The target is putative uridine kinase C227.14 from Schizosaccharomyces pombe: MALQVDAPDVSSYDELYNRAVELLKHQQRVLIGLAGGPGSGKSTLCAILAKAWNERFGSEIVKIIPMDGFHYSLEELDRFDNPEKARALRGAEWTFDADLFYSLVRLMKKITDRELYAPSFDHAIGDPVVDDICVEPKNRILIFEGNYLLLNKPPWSDACKLYDIKAYLPVEHSVARARVAHRHLVSGLCATEEEAIERTDRNDMINLTFVEKNMVTPDIVLQQLRLKTVKTSSL

The starting binder is a nanobody, numbered sequentially along its chain: QWQLVESGGGLVQAGGSLRLSCTASGFTFSRYYMGWYRQTAGNEREWVAWITWGGKTTYADSVKGRFTISRDNAKNTVYLQMNSLKPEDTAVYYCAKIRYETGSFDYWGQGTPVTVSS

Predicted structure:
């Protein structure tokens, strides 16, 4: 008797894959800007796609560069005019170093023949880690992922001119709200469900609405990740 | 306002060594990639070395093993230690900051000339 398990259905993203592969025939590097608001599941989707596409190619052709490495550090936020507000609203667009992000996108678009580095974000520490992500010449598809990648505001909008493909992952507001509130509770950021919902409404849902109202037109609108049942060998 | 000021160039015999310095002001030095480029008369600028915010280094093949880039964030200074110099290393050496601004890929200093005699 074969066992049945749920696995991600990556076939829904074949259009994105095929467009990237077609571009690789004519250029050394393809940049994908993949945006979605808080609670959209963009980070999980990107990780699943990178794994599937790298397995298909037989090499690490895909590298993911999350925007969260470009948070101002907590020390930097403490130098703002209102540090308490800056910390409380961390995740809002103005709490990211957008100029540094744009400089990196330009660099990675232009320079394909040597190692380059990007910061990551360490959730256990709650701060960026410099030079944590290495981009190598073999990484011919770069997926930048984050809330504000398609934001129609400089310098985010200047970076949009450099992406070869602009992708957007929409999310139902009720779904996003539930996901984010749950994440706040299980992470220990909030002690109660009531606190988690209040924080989500005060911060994350405002950021989601801001993205939706202020983004450039994407090239591709992605579906939410679905599971499909697959059979496995009996043990 | 920002500045990049290169120093340490000069005349040196083949096989010799020089240490170039570049002092930066007017911006947060520690968050920026810094680099060295060089240019000979009638040619485009050639990349030599980069150093990241956290101190990781990358070199052009022509200088690997002979040149070392480093930075001292407390002094807002980046260095290029050049050993085993060859006549083909003769050039004006430029320090660069890699950042989005003013439509330029890099900011450049004024340069420091290096001449390697045989």
């Amino acid at each position: 008797m074969a066992l049945q398990v749920d696995a991600p259905d990556v076939s829904s993203y074949d259009e994105l894959y095929n467009r990237a592969v077609e571009l690789l025939k004519h250029q050394q590097r393809v940049l994908i800007g993949l945006a979605g608001g808080p609670g959209s599941g963009k980070s999980t989707l990107c990780a699943i796609l990178a794994k599937a596409w790298n397995e298909r190619f037989g090499s690490e052709i895909v590298k993911i560069i999350p925007m969260d490495g470009f948070h101002y550090s907590l020390e930097e936020l403490d130098r703002f005019d209102n540090p308490e507000k800056a910390r409380a609203l961390r995740g809002a667009e103005w709490t990211f170093d957008a100029d540094l992000f744009y400089s990196l996108v330009r660099l990675m678009k232009k320079i394909t023949d040597r190692e380059l580095y990007a910061p990551s974000f360490d959730h256990a520490i709650g701060d960026p880690v410099v030079d944590d992500i290495c981009v190598e010449p073999k990484n011919r598809i770069l997926i930048f992922e984050g809330n504000y990648l398609l934001l129609n505001k400089p310098p985010w909008s200047d970076a949009c001119k450099l992406y070869d493909i602009k992708a957007y992952l929409p999310v139902e507001h009720s779904v996003a709200r539930a996901r984010v509130a749950h994440r706040h509770l299980v992470s220990g950021l909030c002690a109660t469900e009531e606190e988690a919902i209040e924080r989500t409404d005060r911060n994350d849902m405002i950021n989601l609405t801001f993205v939706e109202k202020n983004m450039v037109t994407p090239d591709i609108v992605l579906q939410q990740l679905r599971l499909k049942t697959v059979k496995t060998s009996s043990l | 306002q920002w500045q990049l000021v290169e120093s340490g160039g000069g005349l040196v015999q083949a096989g010799g060594s020089l240490r170039l310095s570049c002092t930066a002001s007017g911006f947060t030095f520690s968050r920026y990639y810094m680099g060295w480029y060089r240019q000979t008369a009638g040619n485009e600028r050639e990349w030599v070395a980069w150093i990241t915010w956290g101190g990781k280094t990358t070199y052009a093949d022509s200088v690997k093993g002979r040149f070392t880039i480093s930075r001292d964030n407390a002094k807002n200074t980046v260095y290029l230690q050049m050993n085993s110099l060859k006549p083909e290393d003769t050039a004006v050496y430029y320090c660069a900051k890699i950042r989005y601004e003013t439509g330029s890929f890099d900011y450049w200093g004024q340069g420091t000339p290096v001449t390697v005699s045989s």

Every structure and outcome here comes from computation rather than measurement.

## Mutant 1: W50F, R99Y

Could W50F and R99Y give the binder a tighter hold on the target?

Prediction: No, a looser hold. The edits shrink an aromatic ring in CDR2 and replace a positive charge in CDR3 with a ring. Neither this mutant nor its parent, the starting design, docks convincingly, so contacts cannot explain the difference.

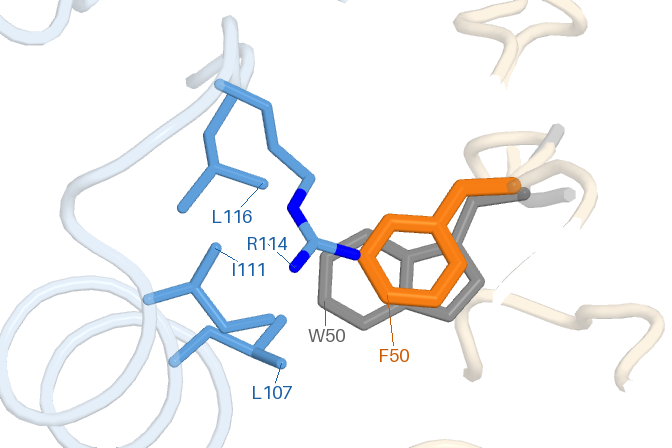
W50F near target Leu107, Ile111, Arg114 and Leu116, with the old side chain gray, the new one orange and target residues blue. Throughout, dashed lines are the polar contacts of just the one model drawn; the text counts only contacts that most of the models share.

## Mutant 2: W50F, G103S

Is the version with W50F and G103S a better binder than the parent?

Prediction: No, a poorer one. This time Phe50 comes with serine in place of a flexible CDR3 glycine. Again there is no reliable pose to interpret.

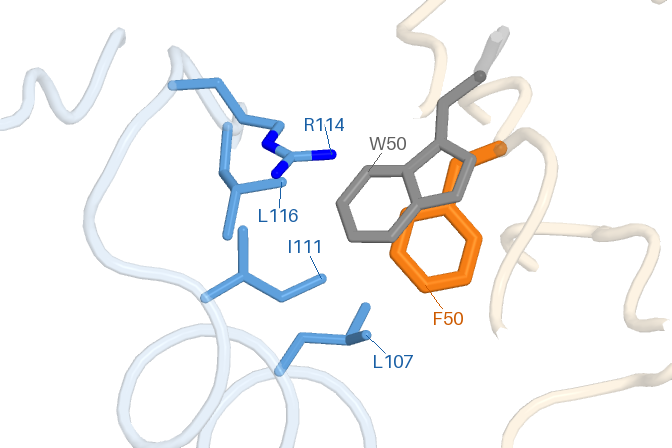
W50F beside target Leu107, Ile111, Arg114 and Leu116.

## Mutant 3: W50Y

Does W50Y represent an improvement in binding?

Prediction: Yes, an improvement. The binder now has a credible pose, with Tyr50 resting against target Arg114 and Leu116 and hydrogen bonding to the backbone of Glu115. A smaller ring with a polar tip may fit this spot better than tryptophan. This mutant becomes the parent.

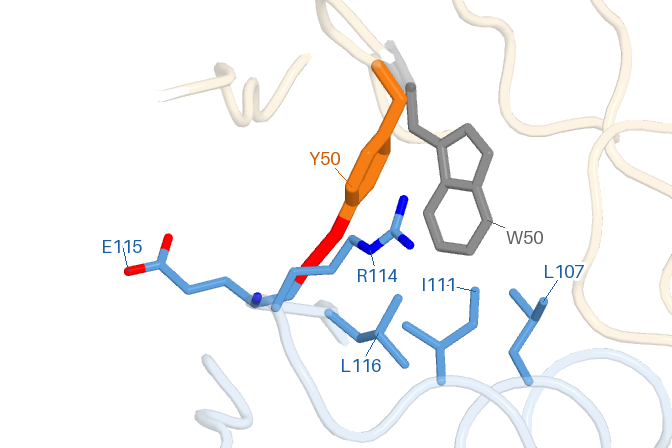
W50Y with target Arg114, Glu115 and Leu116.

## Mutant 4: Y50F, S104P

Does pairing Y50F with S104P improve binding, or is it a liability?

Prediction: It's a serious liability. Phe50 lacks the hydroxyl that bonds to target Glu115, and proline constrains CDR3 where Ser104 has no lasting contact. The pose becomes uncertain, and either edit could be responsible.

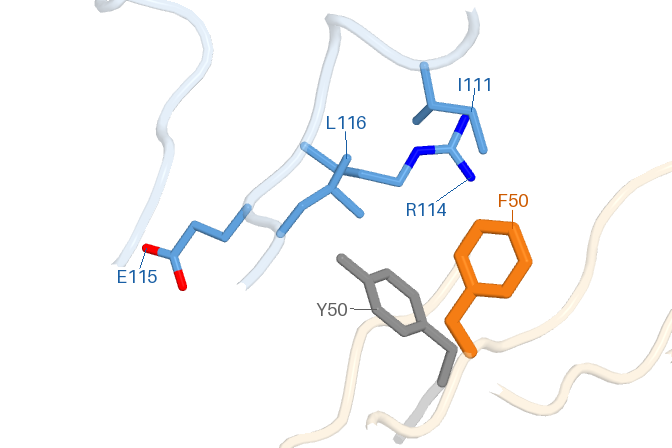
Y50F with target Ile111, Arg114, Glu115 and Leu116.

## Mutant 5: Y50F, I98W

Could Y50F and I98W tighten the binder's hold?

Prediction: No, the hold is far looser. In the parent, CDR3's Ile98 lies against target Leu107, but the mutant cannot be placed reliably. Tryptophan may be too bulky there, although the missing Tyr50 hydroxyl is also a suspect.

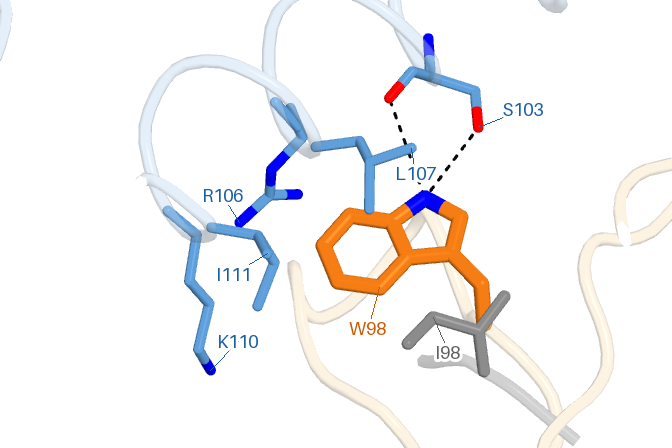
I98W near target Arg106, Leu107 and Lys110.

## Mutant 6: Y50F, Y100W

Do Y50F and Y100W make a better binder than the parent?

Prediction: No, a much poorer one. The parent's Tyr100, in CDR3, sits on the target helix at Ser103 and Leu107. With that ring enlarged and the Tyr50 hydroxyl gone, no convincing pose emerges.

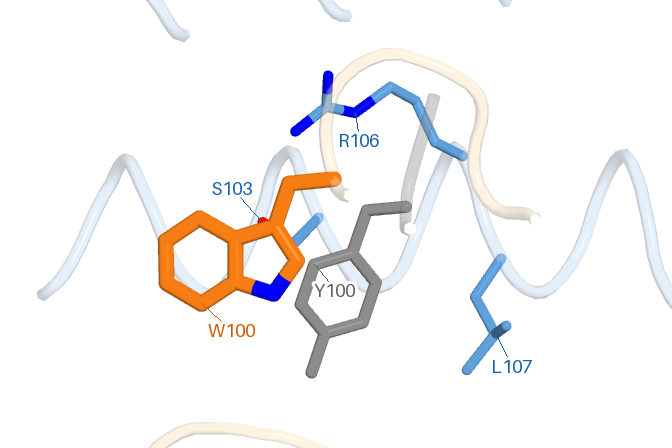
Y100W near target Ser103, Arg106 and Leu107.

## Mutant 7: Y50F, I98V

Is Y50F with I98V an improvement in binding?

Prediction: No, a large regression. Valine shortens the side chain that meets target Leu107, and the pose is again uncertain. Y50F is common to all the setbacks from this parent, which suggests it depends on the hydrogen bond to target Glu115.

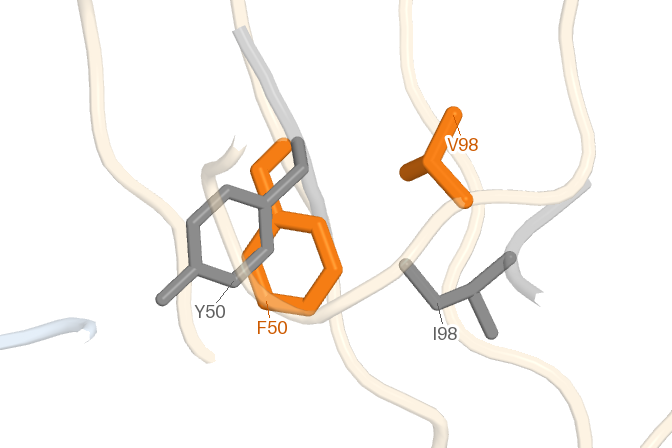
Y50F and I98V, with the old binder laid onto the new pose and no target residue close enough to draw.

## Mutant 8: Y50F, R99H

Does combining Y50F with R99H help binding, or hurt it?

Prediction: It helps. Phe50 stays against target Arg114 while giving up Leu116 and the bond to Glu115. Neither Arg99 nor His99 makes a steady contact, so the contacts do not explain the gain. Perhaps removing arginine eases repulsion near target Arg106 and Lys110, making the hydroxyl dispensable. Both edits carry forward.

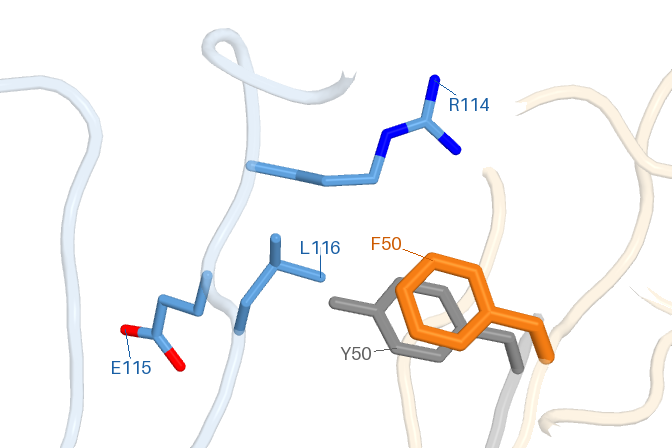
Y50F beside target Arg114, Glu115 and Leu116.

## Mutant 9: I98L, H99R

Could I98L and H99R give the binder a firmer grip?

Prediction: No, a far weaker grip. Leucine reshapes the side chain touching target Leu107, arginine returns at 99, and the pose becomes unreliable. Phe50 with Arg99 has fared badly in every mutant so far.

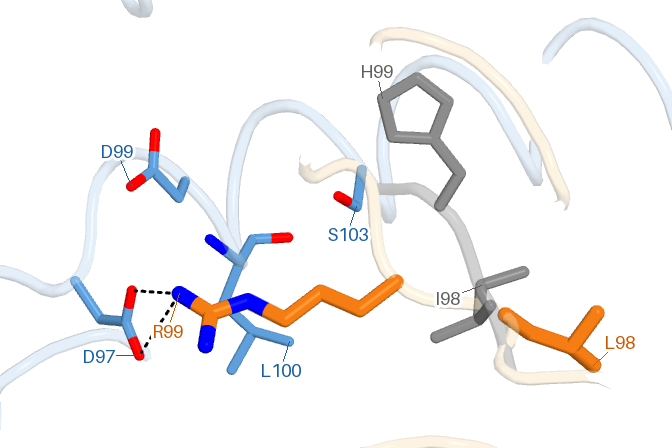
I98L and H99R, with the old binder laid onto the new pose near target Asp97, Asp99, Leu100 and Ser103.

## Mutant 10: Q1E, W2V, W47L, H99R

Does a binder with Q1E, W2V, W47L and H99R outdo the parent?

Prediction: No, it's much poorer. Framework positions 1 and 2 stay out of steady contact, and position 47 only grazes target Arg114 with either side chain. The losses appear elsewhere: binder Arg31 leaves target Leu100, and binder Trp53 leaves target Phe70. Arg99 is a plausible cause, but the framework edits may contribute.

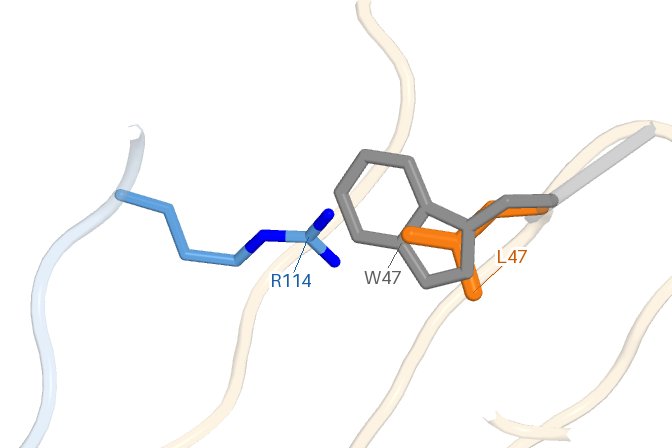
W47L beside target Arg114.

## Mutant 11: H99P

Does H99P represent an improvement in binding?

Prediction: No, a slight regression. Unlike histidine, Pro99 nestles against target Arg106 and Leu107. Binder Phe50, Thr52 and Trp53 also pick up target Ile111, Tyr117 and Pro119, respectively. In exchange, binder Trp53 and Ile98 lose target Phe70 and Leu107, and the Gly55 backbone loses its hydrogen bond to target Asp131. The trade apparently falls just short, and His99 stays.

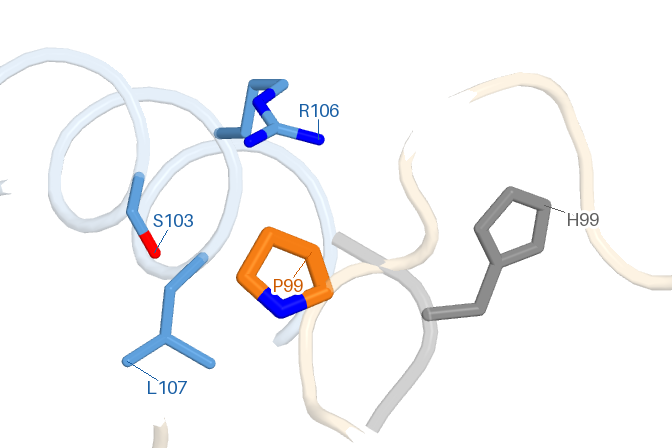
H99P with target Ser103, Arg106 and Leu107.

## Mutant 12: I98Y, H99R

Do I98Y and H99R improve binding, or are they a liability?

Prediction: They're a major liability. Tyrosine puts a large ring where Ile98 meets target Leu107, and no dependable pose remains. Crowding is possible, but this mutant also reunites Phe50 with Arg99.

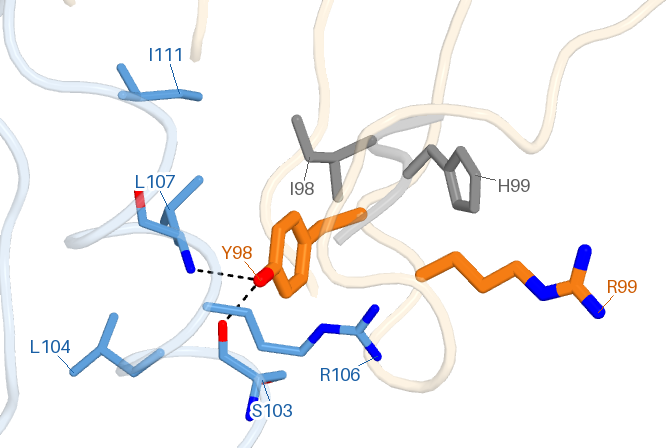
I98Y and H99R near target Ser103, Arg106 and Leu107.

## Mutant 13: S30R, T58I, H99P, Y107H

Could S30R, T58I, H99P and Y107H together tighten the hold?

Prediction: Yes, a tighter hold. In CDR2, Thr58 only brushes target Glu115, whereas the more hydrophobic Ile58 lies along the strand against Glu115 and Tyr117. Pro99 meets target Arg106 and Leu107, with much the same trade as before. Binder positions 30 (CDR1) and 107 (CDR3) make no steady contact before or after.

Since H99P alone is slightly unfavorable, Ile58 is an appealing explanation, though it is not tested separately. All four edits enter the parent.

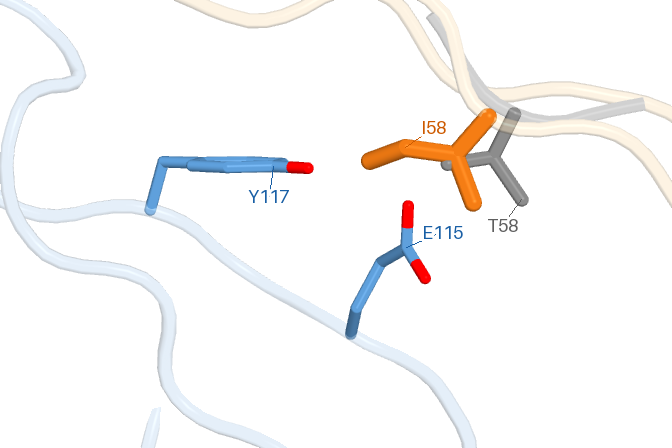
T58I beside target Glu115 and Tyr117.

## Mutant 14: Y100E

Is the Y100E version a better binder than the parent?

Prediction: No, they're on par. Tyr100 hydrogen bonds to target Lys110 through its backbone. Glu100 instead forms a salt bridge with Lys110 and a backbone bond to target Arg106, which binder Glu101 now touches too. An acid suits this basic patch, but the cost of shedding its water may cancel the benefit. The parent stays.

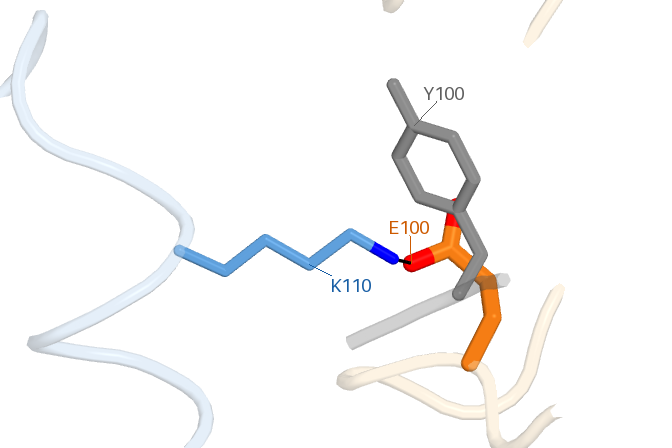
Y100E beside target Lys110.

## Mutant 15: W53F, E101P, F105Y

Do W53F, E101P and F105Y add up to an improvement?

Prediction: No, binding is neither better nor worse. In CDR2, the smaller Phe53 keeps target Leu100 and swaps Pro119 for Leu104. Binder Arg30 and Arg31 gain salt bridges to target Asp97 and Asp99, respectively, while the Gly54 backbone loses its bond to target Asp131. In CDR3, Pro101 just reaches target Lys110, and position 105 remains unengaged. Gains and losses seem to balance, and the parent is unchanged.

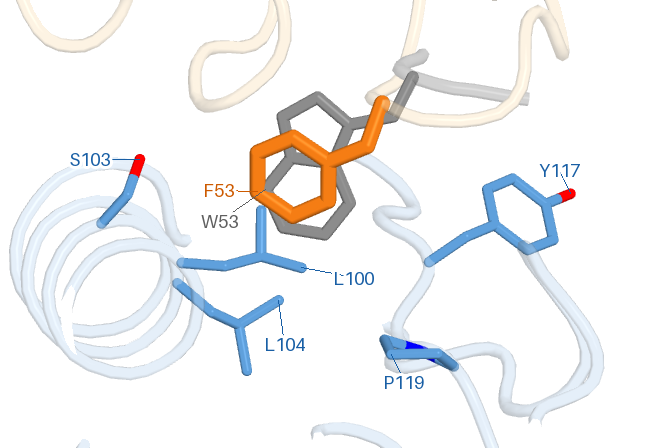
W53F with target Leu100, Leu104 and Pro119.

## Mutant 16: Y33E, T52R

Are Y33E and T52R an asset to binding, or a liability?

Prediction: A severe liability. In the parent, CDR1's Tyr33 leans on target Leu107 and hydrogen bonds to the Tyr117 backbone. CDR2's Thr52 fits against target Tyr117 and bonds to Asp131. The mutant has no trustworthy pose. Glutamate probably suits the leucine poorly, and arginine may be too long for its spot, but their effects cannot be separated.

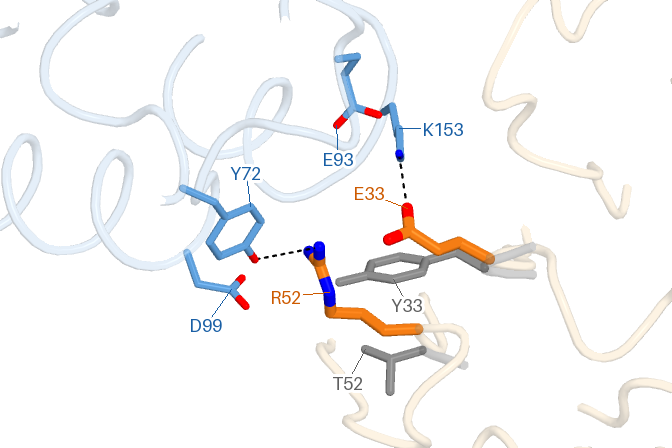
Y33E and T52R, with the old binder laid onto the new pose near target Tyr72, Glu93, Asp99 and Lys153.

## Mutant 17: I58T, P99R, H107Y

Could I58T, P99R and H107Y strengthen the hold?

Prediction: No, it loosens greatly. These reversions remove Ile58 from target Glu115 and Tyr117, and Pro99 from target Arg106 and Leu107. Binder His107 has no steady contact to lose. The pose becomes uncertain, consistent with lost packing and the earlier trouble when Arg99 accompanies Phe50.

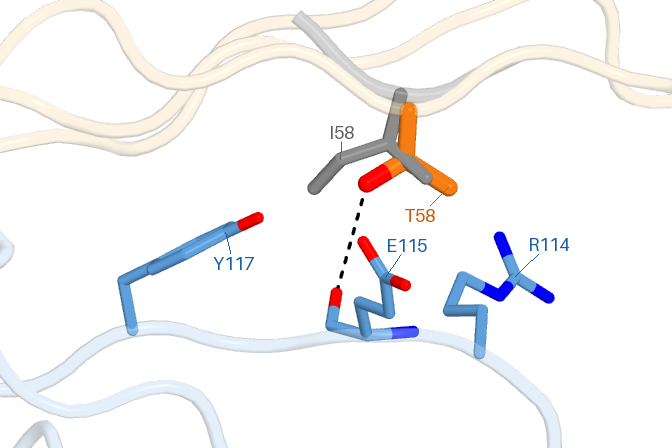
I58T near target Arg114, Glu115 and Tyr117.

## Mutant 18: W53F, Y100E, S104D

Do W53F, Y100E and S104D make a better binder than the parent?

Prediction: Yes, a better binder. Phe53 again keeps target Leu100 and trades Pro119 for Leu104. The salt bridges from binder Arg30 and Arg31 to target Asp97 and Asp99 reappear, this time without a loss at Asp131. Glu100 only skims target Lys110, giving up tyrosine's backbone bond, and binder position 104 stays out of steady contact.

Extra negative charge in CDR3 may complement target Arg106 and Lys110 from a distance, but no single edit can claim the gain. All three carry forward.

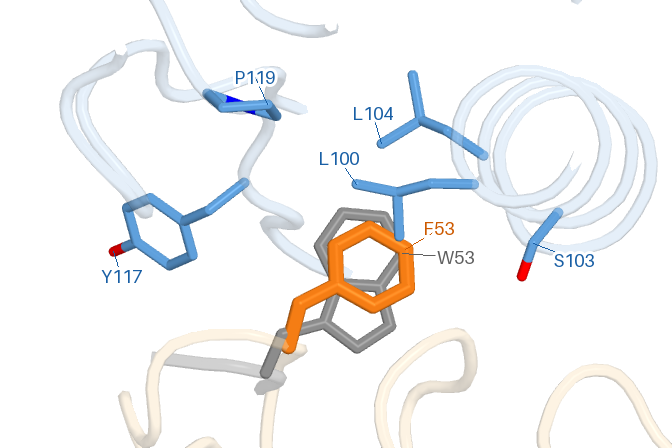
W53F among target Leu100, Ser103, Leu104 and Pro119.

## Mutant 19: R31K, G54Y

Do R31K and G54Y improve binding, or hinder it?

Prediction: They improve it slightly. In CDR1, Lys31 loses arginine's hydrogen bond to target Tyr72 but keeps the salt bridges to Asp97 and Asp99, the contact with Leu100 and the backbone bond to Ser103. In CDR2, Gly54 hardly reaches target Val130 and Asp131, while Tyr54 covers both and Pro119. Binder Phe53 also gains target Ser103. The added packing plausibly outweighs the lost bond, and both edits are kept.

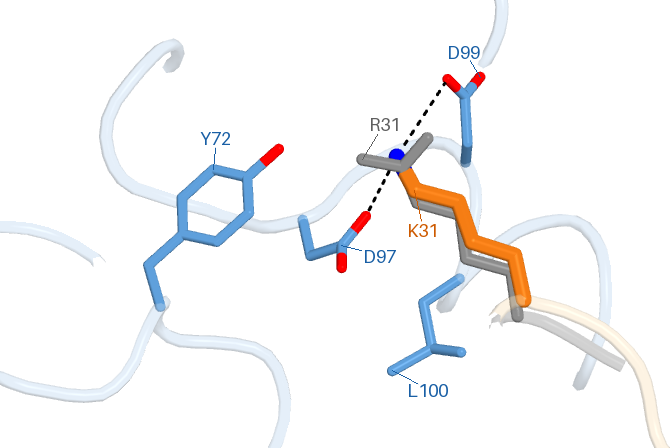
R31K with target Tyr72, Asp97, Asp99 and Leu100.

## What this target wants

Mutant 19 is the best design overall, predicted to bind far better than the start and with a confidently modelled interface. It carries S30R, R31K, W50F, W53F, G54Y, T58I, R99P, Y100E, S104D and Y107H.

Its sequence is: QWQLVESGGGLVQAGGSLRLSCTASGFTFRKYYMGWYRQTAGNEREWVAFITFYGKTIYADSVKGRFTISRDNAKNTVYLQMNSLKPEDTAVYYCAKIPEETGDFDHWGQGTPVTVSS

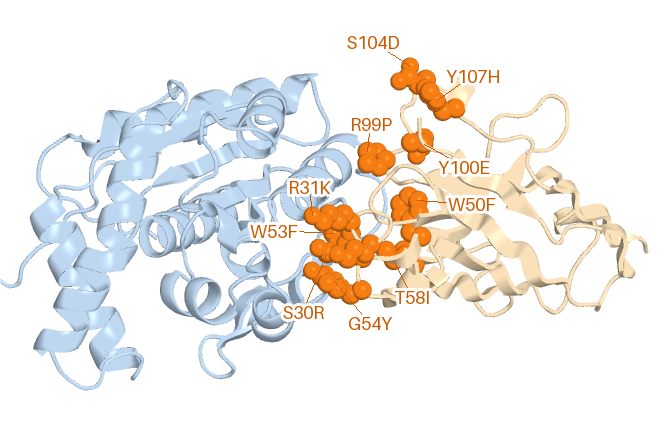
The final complex, with the target pale blue, the binder pale orange and side chains that differ from the start as orange spheres.

In CDR1, the predictions favor positive side chains at 30 and 31, facing target Asp97 and Asp99. Beside them, Tyr32 hydrogen bonds to target Arg106, and Tyr33 spans the target's helix and strand, from Leu107 to Leu116 and Tyr117.

In CDR2, they favor moderately sized hydrophobic side chains: Phe50 against target Ile111, Arg114 and Leu116, Phe53 against Leu100 and Leu104, and Ile58 along Glu115 to Tyr117. Binder Tyr54 adds a ring over target Pro119 and Val130, while small, polar Thr52 bonds to target Asp131.

In CDR3, they favor compact Pro99 against target Arg106, Leu107 and Lys110, though only with its companion edits. Acids at binder positions 100 and 104 are compatible with this basic patch. Most of these choices arrive in groups, so the evidence supports the combination more than any one residue.

Above all, the predictions argue against pairing Arg99 with Phe50, and against replacing Tyr33 and Thr52 together with charged side chains.